Side-chain swaps in a minibinder against a Vibrionaceae phage protein

The target is a phage protein from Vibrionaceae, or possibly one domain of it.

Target sequence: MAIQAVEVKRDEMGNFVHPDYPWALESGDYADVAMWFVDHGLFYQVDLFDRSASEELKREFYQSESKNLTIWNPKPPCAGAFLLAIQNYEDEPYAVWAVHAEQIRAV

Starting minibinder: GVIIVNQLLNEEEKEKVAEAKKMLEELELEKYSLSEEDREELKKKVLERKDEFEEKGIEIKEVEVVRDYLVIAKKLKDEDGKPLTYMPLLVKLQ

This is the structural model for those sequences.
């Protein structure tokens, strides 16, 4: 029942979606998103390409005709974090990381 | 109520969350039951302060009560007004 990391196999455009990905994130229904992570005992982080990537990488991506995301290889935000998604959705690329709450010390 | 943040936060985001927590504490959320009437009143009280949240860089998108949680969907903005991250706040009700 626990959501587990899987091998990240990005497609030819650099997209990856975990089998258990909470598609509610795509709809913008944040209450459903929040409860999904709570129900699975997960903390998460969303990396926005526009906020995370270097200016050089952003120029390369946006000047390309293909919009191929393979050039973006974000780092896990902490030990134990695993990727739920890395996608180019409507030219706004993002990555979603999850980590089990028991792997995070309380702050 | 206990305020729960299940996102990994950098220092700027932590500051925004702390401000949001102060504003939510002023609403005395622990006085509300899970009745339909109280759930609607809670949502109303948060939304009445929407402009105050936005003044502090916290854009509120939705407010819902799901089971025993008050869920406040918001975006945080940096000092230049650009989106920083998506950040639901969860307040465990009674």
């Amino acid at each position: 029942m626990a959501i587990q990391a899987v091998e990240v196999k990005r497609d030819e455009m650099g997209n990856f979606v975990h089998p258990d990905y909470p598609w509610a994130l795509e709809s913008g229904d944040y209450a459903d998103v929040a409860m999904w992570f709570v129900d699975h005992g997960l903390f998460y982080q969303v990396d926005l390409f526009d906020r995370s990537a270097s200016e050089e990488l952003k120029r390369e991506f946006y000047q390309s005709e293909s919009k191929n995301l393979t050039i973006w290889n974000p780092k896990p935000p902490c030990a134990g974090a695993f990727l739920l998604a890395i996608q180019n959705y409507e030219d706004e690329p993002y990555a979603v990381w999850a980590v089990h709450a028991e792997q995070i010390r309380a702050v | 109520g206990v305020i729960i943040v299940n996102q990994l936060l950098n220092e700027e985001e932590k500051e925004k969350v702390a401000e949001a927590k102060k504003m939510l504490e002023e609403l005395e959320l622990e006085k509300y039951s899970l009745s339909e009437e109280d759930r609607e009143e809670l949502k109303k009280k948060v939304l009445e302060r929407k402009d105050e949240f936005e003044e502090k860089g916290i854009e509120i998108k939705e407010v819902e009560v799901v089971r025993d949680y008050l869920v406040i969907a918001k975006k945080l903005k940096d000092e230049d007004g650009k989106p920083l991250t998506y950040m639901p706040l969860l307040v465990k009700l009674q």

Every structure and binding effect described here was predicted by computation, and none was measured.

The first variant swapped E to D at position 62 and P to Y at position 83 of the binder. E62, on a strand, sat near the like-charged target D29, and P83, in a loop, made a backbone hydrogen bond to target R51. The pair was predicted to be harmless but no help, so the starting design remained the reference, the best design so far. D62 rested against target Y30, while Y83 only grazed target L48 and R51. Small gains and losses may have cancelled.

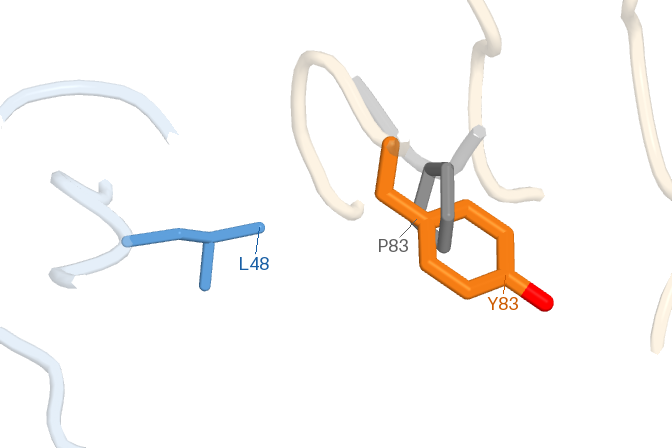
P to Y at position 83 beside target L48, with the old side chain in gray, the new one in orange and the target in blue. The close-ups each come from a single predicted structure, whose polar contacts are dashed; a bond that most other predictions lack is treated as absent in the text.

Next came L to P at position 84 and P to V at position 88, both on the binder's fourth strand. L84 had brushed target L48 and R51, and P88 had leaned on target A34. This variant scored below the reference and was dropped. It had no reliable docked position, so its contacts could not be read. Proline lacks a backbone NH and may have disturbed the strand at position 84, though neither swap was tested alone.

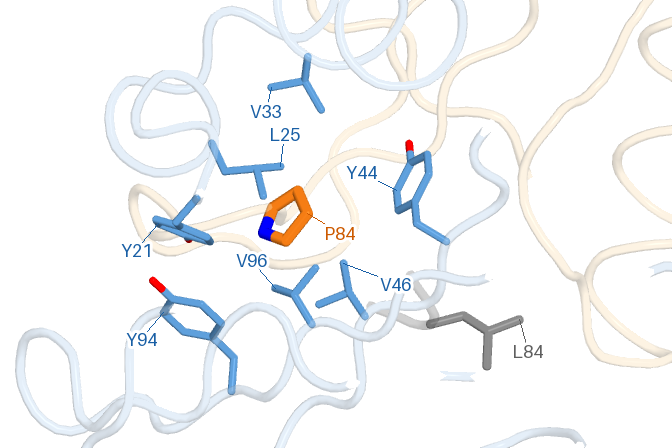
L to P at position 84, laid onto the earlier design's pose, with target residues including Y21, L25, Y44 and V46.

Another variant combined V to Y at position 66 with R to I at position 67. V66 had packed against M35 on a target helix, and R67 had formed a salt bridge with D39 on the same helix. The model predicted weaker binding and could not place the binder with confidence. Isoleucine cannot make a salt bridge, and tyrosine may have been too bulky, but either explanation is a guess.

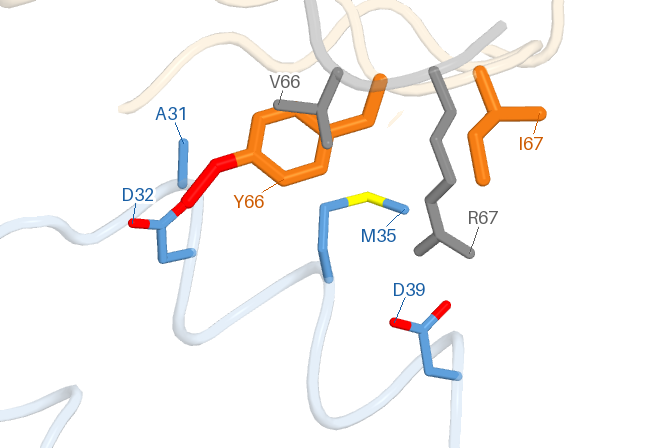
V to Y at position 66 and R to I at position 67, with target A31, D32, M35 and D39.

P to M at position 88 was then tried alone, replacing the proline that touched only target A34. The variant was predicted to bind far more tightly and became the reference. M88 reached target Y30, V33, A34, F37 and Y44, and its backbone made a hydrogen bond to Y44. Elsewhere, binder E12 gained a salt bridge with target R51, binder E62 bonded to the target's Y30 backbone, and binder Y86 met target L48, although binder L90 left A34. Methionine's long, flexible side chain probably filled a hydrophobic patch that proline could not reach, while also restoring a backbone NH.

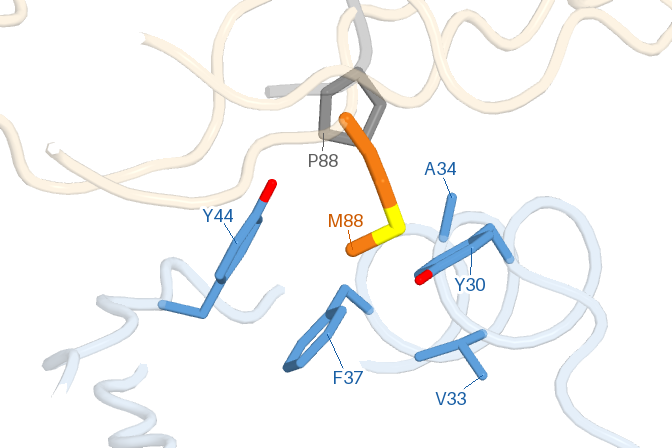
P to M at position 88, among target Y30, V33, A34, F37 and Y44.

With M88 in place, L to I at position 8 was paired with E to Q at position 62. L8, in a binder loop, had packed against target F43 and P77 and bonded backbone to backbone with target Y44. E62 had touched target Y30 and bonded to its backbone. The result scored above the reference, and both swaps were carried forward. I8 kept the backbone bond and lay against target Q45 and P77. Q62 held on to Y30 and added hydrogen bonds to target D29 and the A31 backbone. A neutral amide plausibly suits this acidic spot better than a carboxylate, but the credit belongs to the pair.

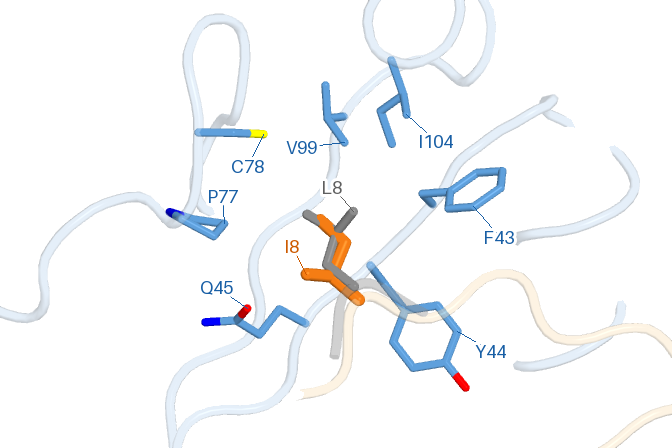
L to I at position 8, with target F43, Y44, Q45 and P77 among its neighbors.

The following variant swapped N to Q at position 6 and P to H at position 83. N6 had bonded to the backbones of target L42 and Y44 and packed against F43 and Y44, while P83 now only skimmed target L48, R51 and E92. Together the swaps were predicted to be very harmful. Q6 still bonded to the target backbone, now including F37, and H83 bonded to target E92. However, binder K75 lost its salt bridge with E92, binder T85 its bond to the target's V46 backbone, and binder I8 its contact with target P77. The new contacts apparently came at the expense of better ones.

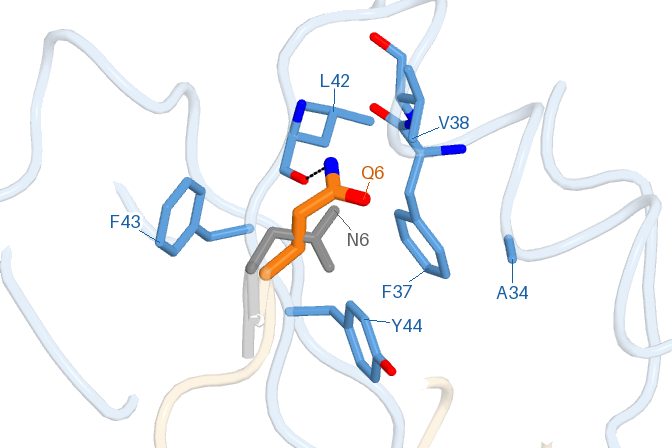
N to Q at position 6, near target F37, V38, L42, F43 and Y44.

Q to T at position 62 replaced the glutamine that bonded to target D29 and the backbones of Y30 and A31. Predicted binding was much weaker. T62 made only faint contact with Y30 and none of those bonds. Threonine is polar too, but it was probably too short to reach the same partners.

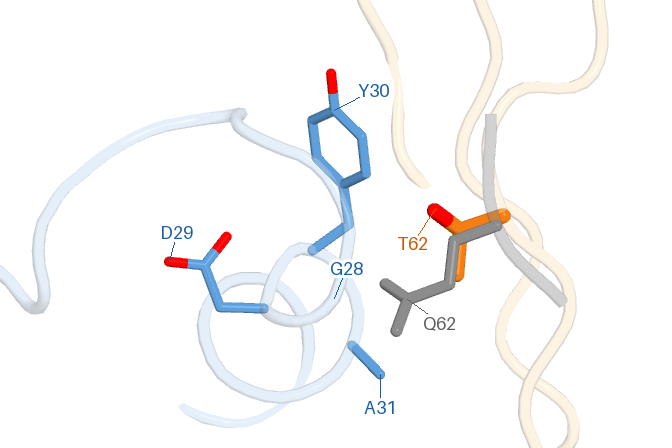
Q to T at position 62, facing target G28, D29, Y30 and A31.

L to Y at position 84 was tested with M to Y at position 87. Both old residues lay at the fringe of the interface, L84 near target L48 and R51, and M87 near target Y44. The variant scored far below the reference and yielded no trustworthy pose. The old contacts were too slight to explain this, though the large rings may have upset the binder's own packing.

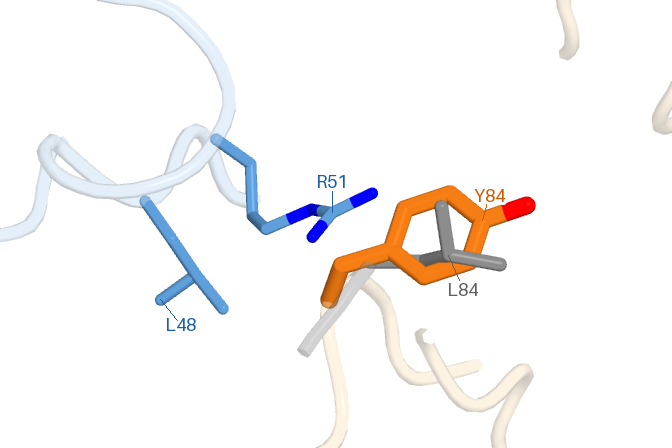
L to Y at position 84, near target L48 and R51.

N to Q at position 6 then returned on its own, again replacing the asparagine that held target L42, F43 and Y44. It was predicted to bind much more weakly. Q6 stayed with Y44 but lost the L42 bond and the packing on F43, and binder L90 came away from target V38. One extra methylene was thus enough for a large predicted loss without H83, which suggests that the amide had to sit at just the right distance from the target strand.

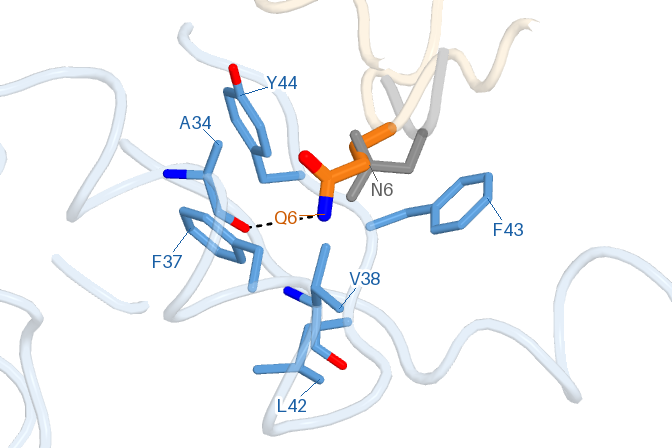
N to Q at position 6 as a lone swap, with target F37, V38, L42, F43 and Y44.

A further variant joined N to S at position 6 with E to I at position 64. N6 had lain along the target strand from L42 to Y44, and E64 had rested on target A31. The prediction was strongly harmful, with no dependable placement of the binder. Serine may have been too short to stand in for asparagine, but I64 could equally have contributed.

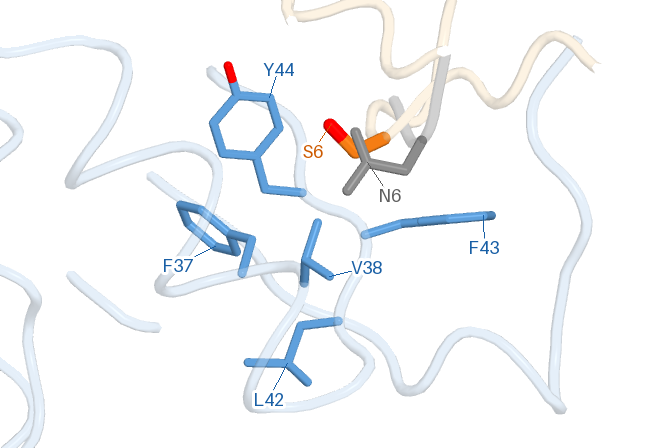
N to S at position 6, near target F37, V38, L42, F43 and Y44.

V to A at position 5 trimmed a loop residue that had only grazed target F43. This scored about level with the reference, which kept its valine. A5 grazed F43 in the same way, while binder I8 picked up target F43 and binder L90 picked up target A34. This side chain seemed to contribute little to the interface.

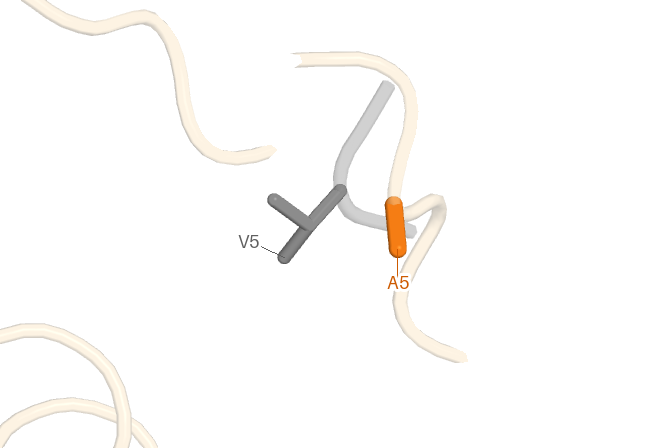
V to A at position 5, with no target residue near enough to be drawn.

D to E at position 78 lengthened a loop residue that had formed a salt bridge with target R51. Although the charge was unchanged, the variant fell far below the reference. The binder shifted, and E78 found no stable partner. Binder I8 gained contacts with target F43, Y44 and C78, but binder E12 lost R51, and binder N6 and Q62 lost their bonds to the target backbone at L42 and Y30. Aspartate's shorter reach may have helped hold the whole arrangement in place.

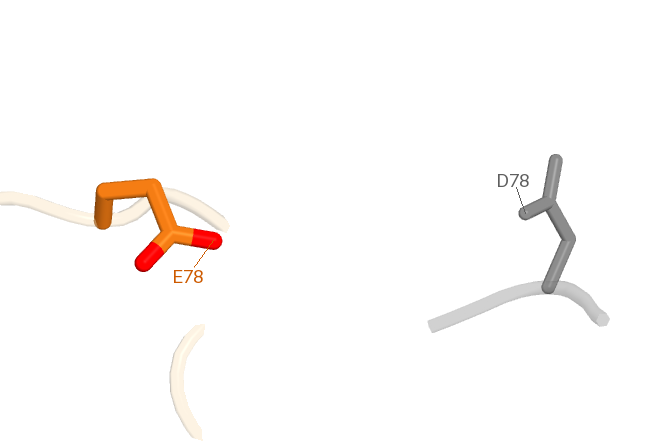
D to E at position 78, with the old binder laid onto the new pose and no target residue near enough to be drawn.

Q to W at position 7 came together with M to Y at position 88. Q7 had bonded to and packed against target Y44, and M88 had covered target V33, A34, F37 and Y44. Much weaker binding was predicted. Y88 kept methionine's partners, and W7 reached target F43, C78, V99 and I104. Yet binder V5 and W7 now paired with the Y44 backbone, and N6 lost its backbone bonds. The segment seems to have slipped by one residue along the target strand, which may have outweighed the added packing. The effect of Y88 alone remained unknown.

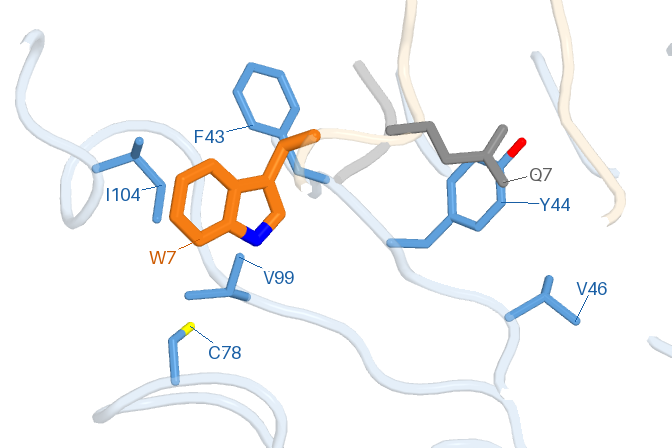
Q to W at position 7, with target F43, Y44, V46, C78, V99 and I104.

M to S at position 88 put a small polar residue where methionine had spanned the target's hydrophobic patch. The swap was predicted to be very harmful. S88 kept the backbone hydrogen bond to target Y44 but lost all the packing, and binder V71 gained a contact with target M35. Because the bond survived, methionine's advantage probably depended on its side chain.

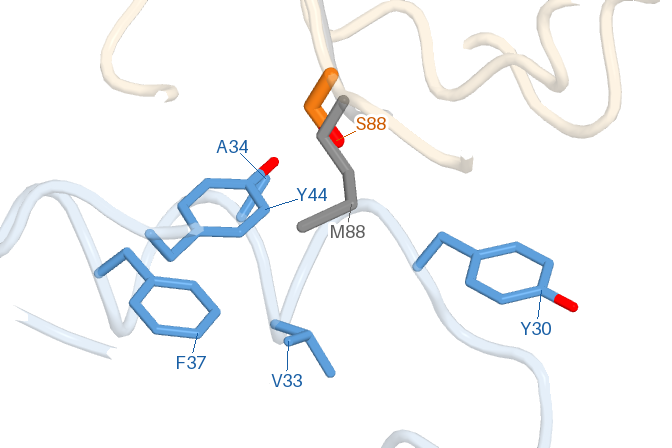
M to S at position 88, facing target Y30, V33, A34, F37 and Y44.

N to F at position 6 was combined with K to D at position 82. N6 had bonded to the target's L42 and Y44 backbones, whereas K82 had scarcely reached target R51. This variant scored well below the reference, by a large margin. F6 packed against target A34, F37, F43 and Y44 but gave up the L42 bond. D82 bonded to target Y94 while sitting close to the like-charged target E26. The lost bond, the repulsion or both could have been responsible.

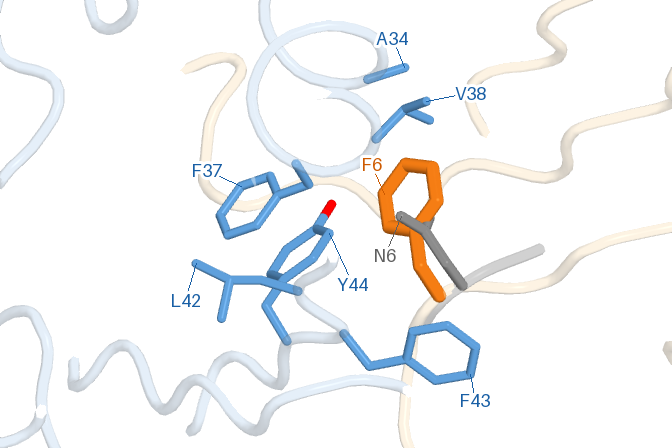
N to F at position 6, among target A34, F37, V38, L42, F43 and Y44.

Q to D at position 62 was tried with L to I at position 84. Q62 had bonded to target D29, Y30 and A31, and L84 had lightly touched target L48 and R51. The pair was predicted to bind far more weakly. I84 packed against R51, but D62 only rested on Y30, without glutamine's hydrogen bonds. Their loss is a likely cause, as with threonine, although I84 was not tested separately. Aspartate may have seemed harmless in the first variant because the starting glutamate had no such bonds to lose.

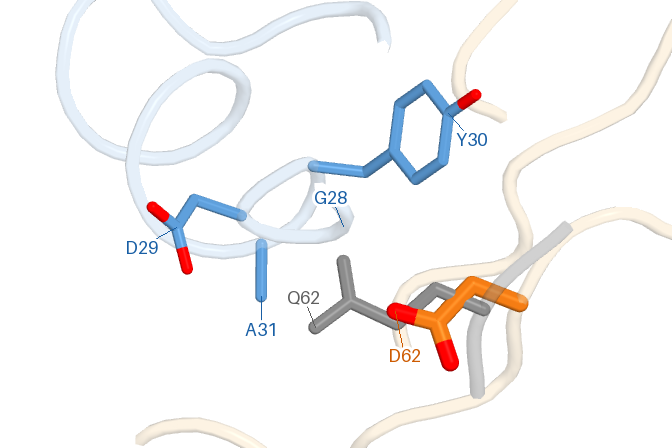
Q to D at position 62, facing target G28, D29, Y30 and A31.

The best design overall carried L to I at position 8, E to Q at position 62 and P to M at position 88. It was predicted to bind far more tightly than the starting design, with a confidently modelled interface.

Final minibinder: GVIIVNQILNEEEKEKVAEAKKMLEELELEKYSLSEEDREELKKKVLERKDEFEEKGIEIKQVEVVRDYLVIAKKLKDEDGKPLTYMMLLVKLQ

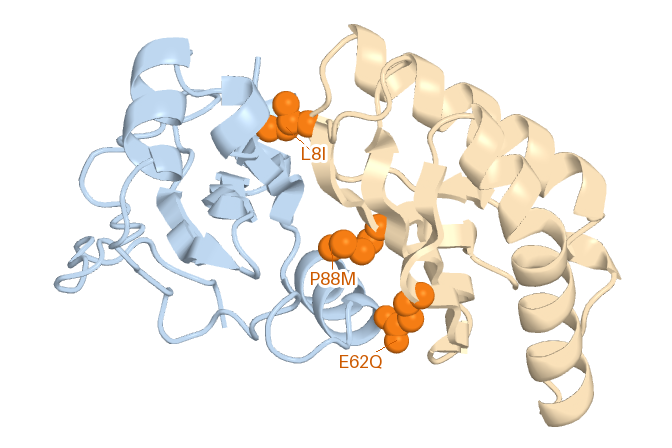
The final complex, with the target in pale blue, the binder in pale orange and the side chains that differ from the start as orange spheres.

For this target, the predictions favor a long, flexible hydrophobic side chain at binder position 88, with methionine covering target V33, A34, F37 and Y44. They favor asparagine at binder position 6, with Q7 and I8 following it along the target strand around Y44. At binder position 62 they favor glutamine, neutral and long enough to bond to target D29 and the Y30 and A31 backbones. At binder position 78 they favor aspartate, which joined binder E12 in pairing with target R51. Binder R67 and K75 supplied further salt bridges to target D39 and E92, though neither was tested alone.

The predictions argue against a small polar residue at position 88, a shorter one at position 62, and even one extra methylene at position 6 or 78. Every variant that altered position 84 also scored lower, but always with a second swap present. Added bulk or new contacts did not pay off in the models when the existing hydrogen bonds to the target's backbone were lost.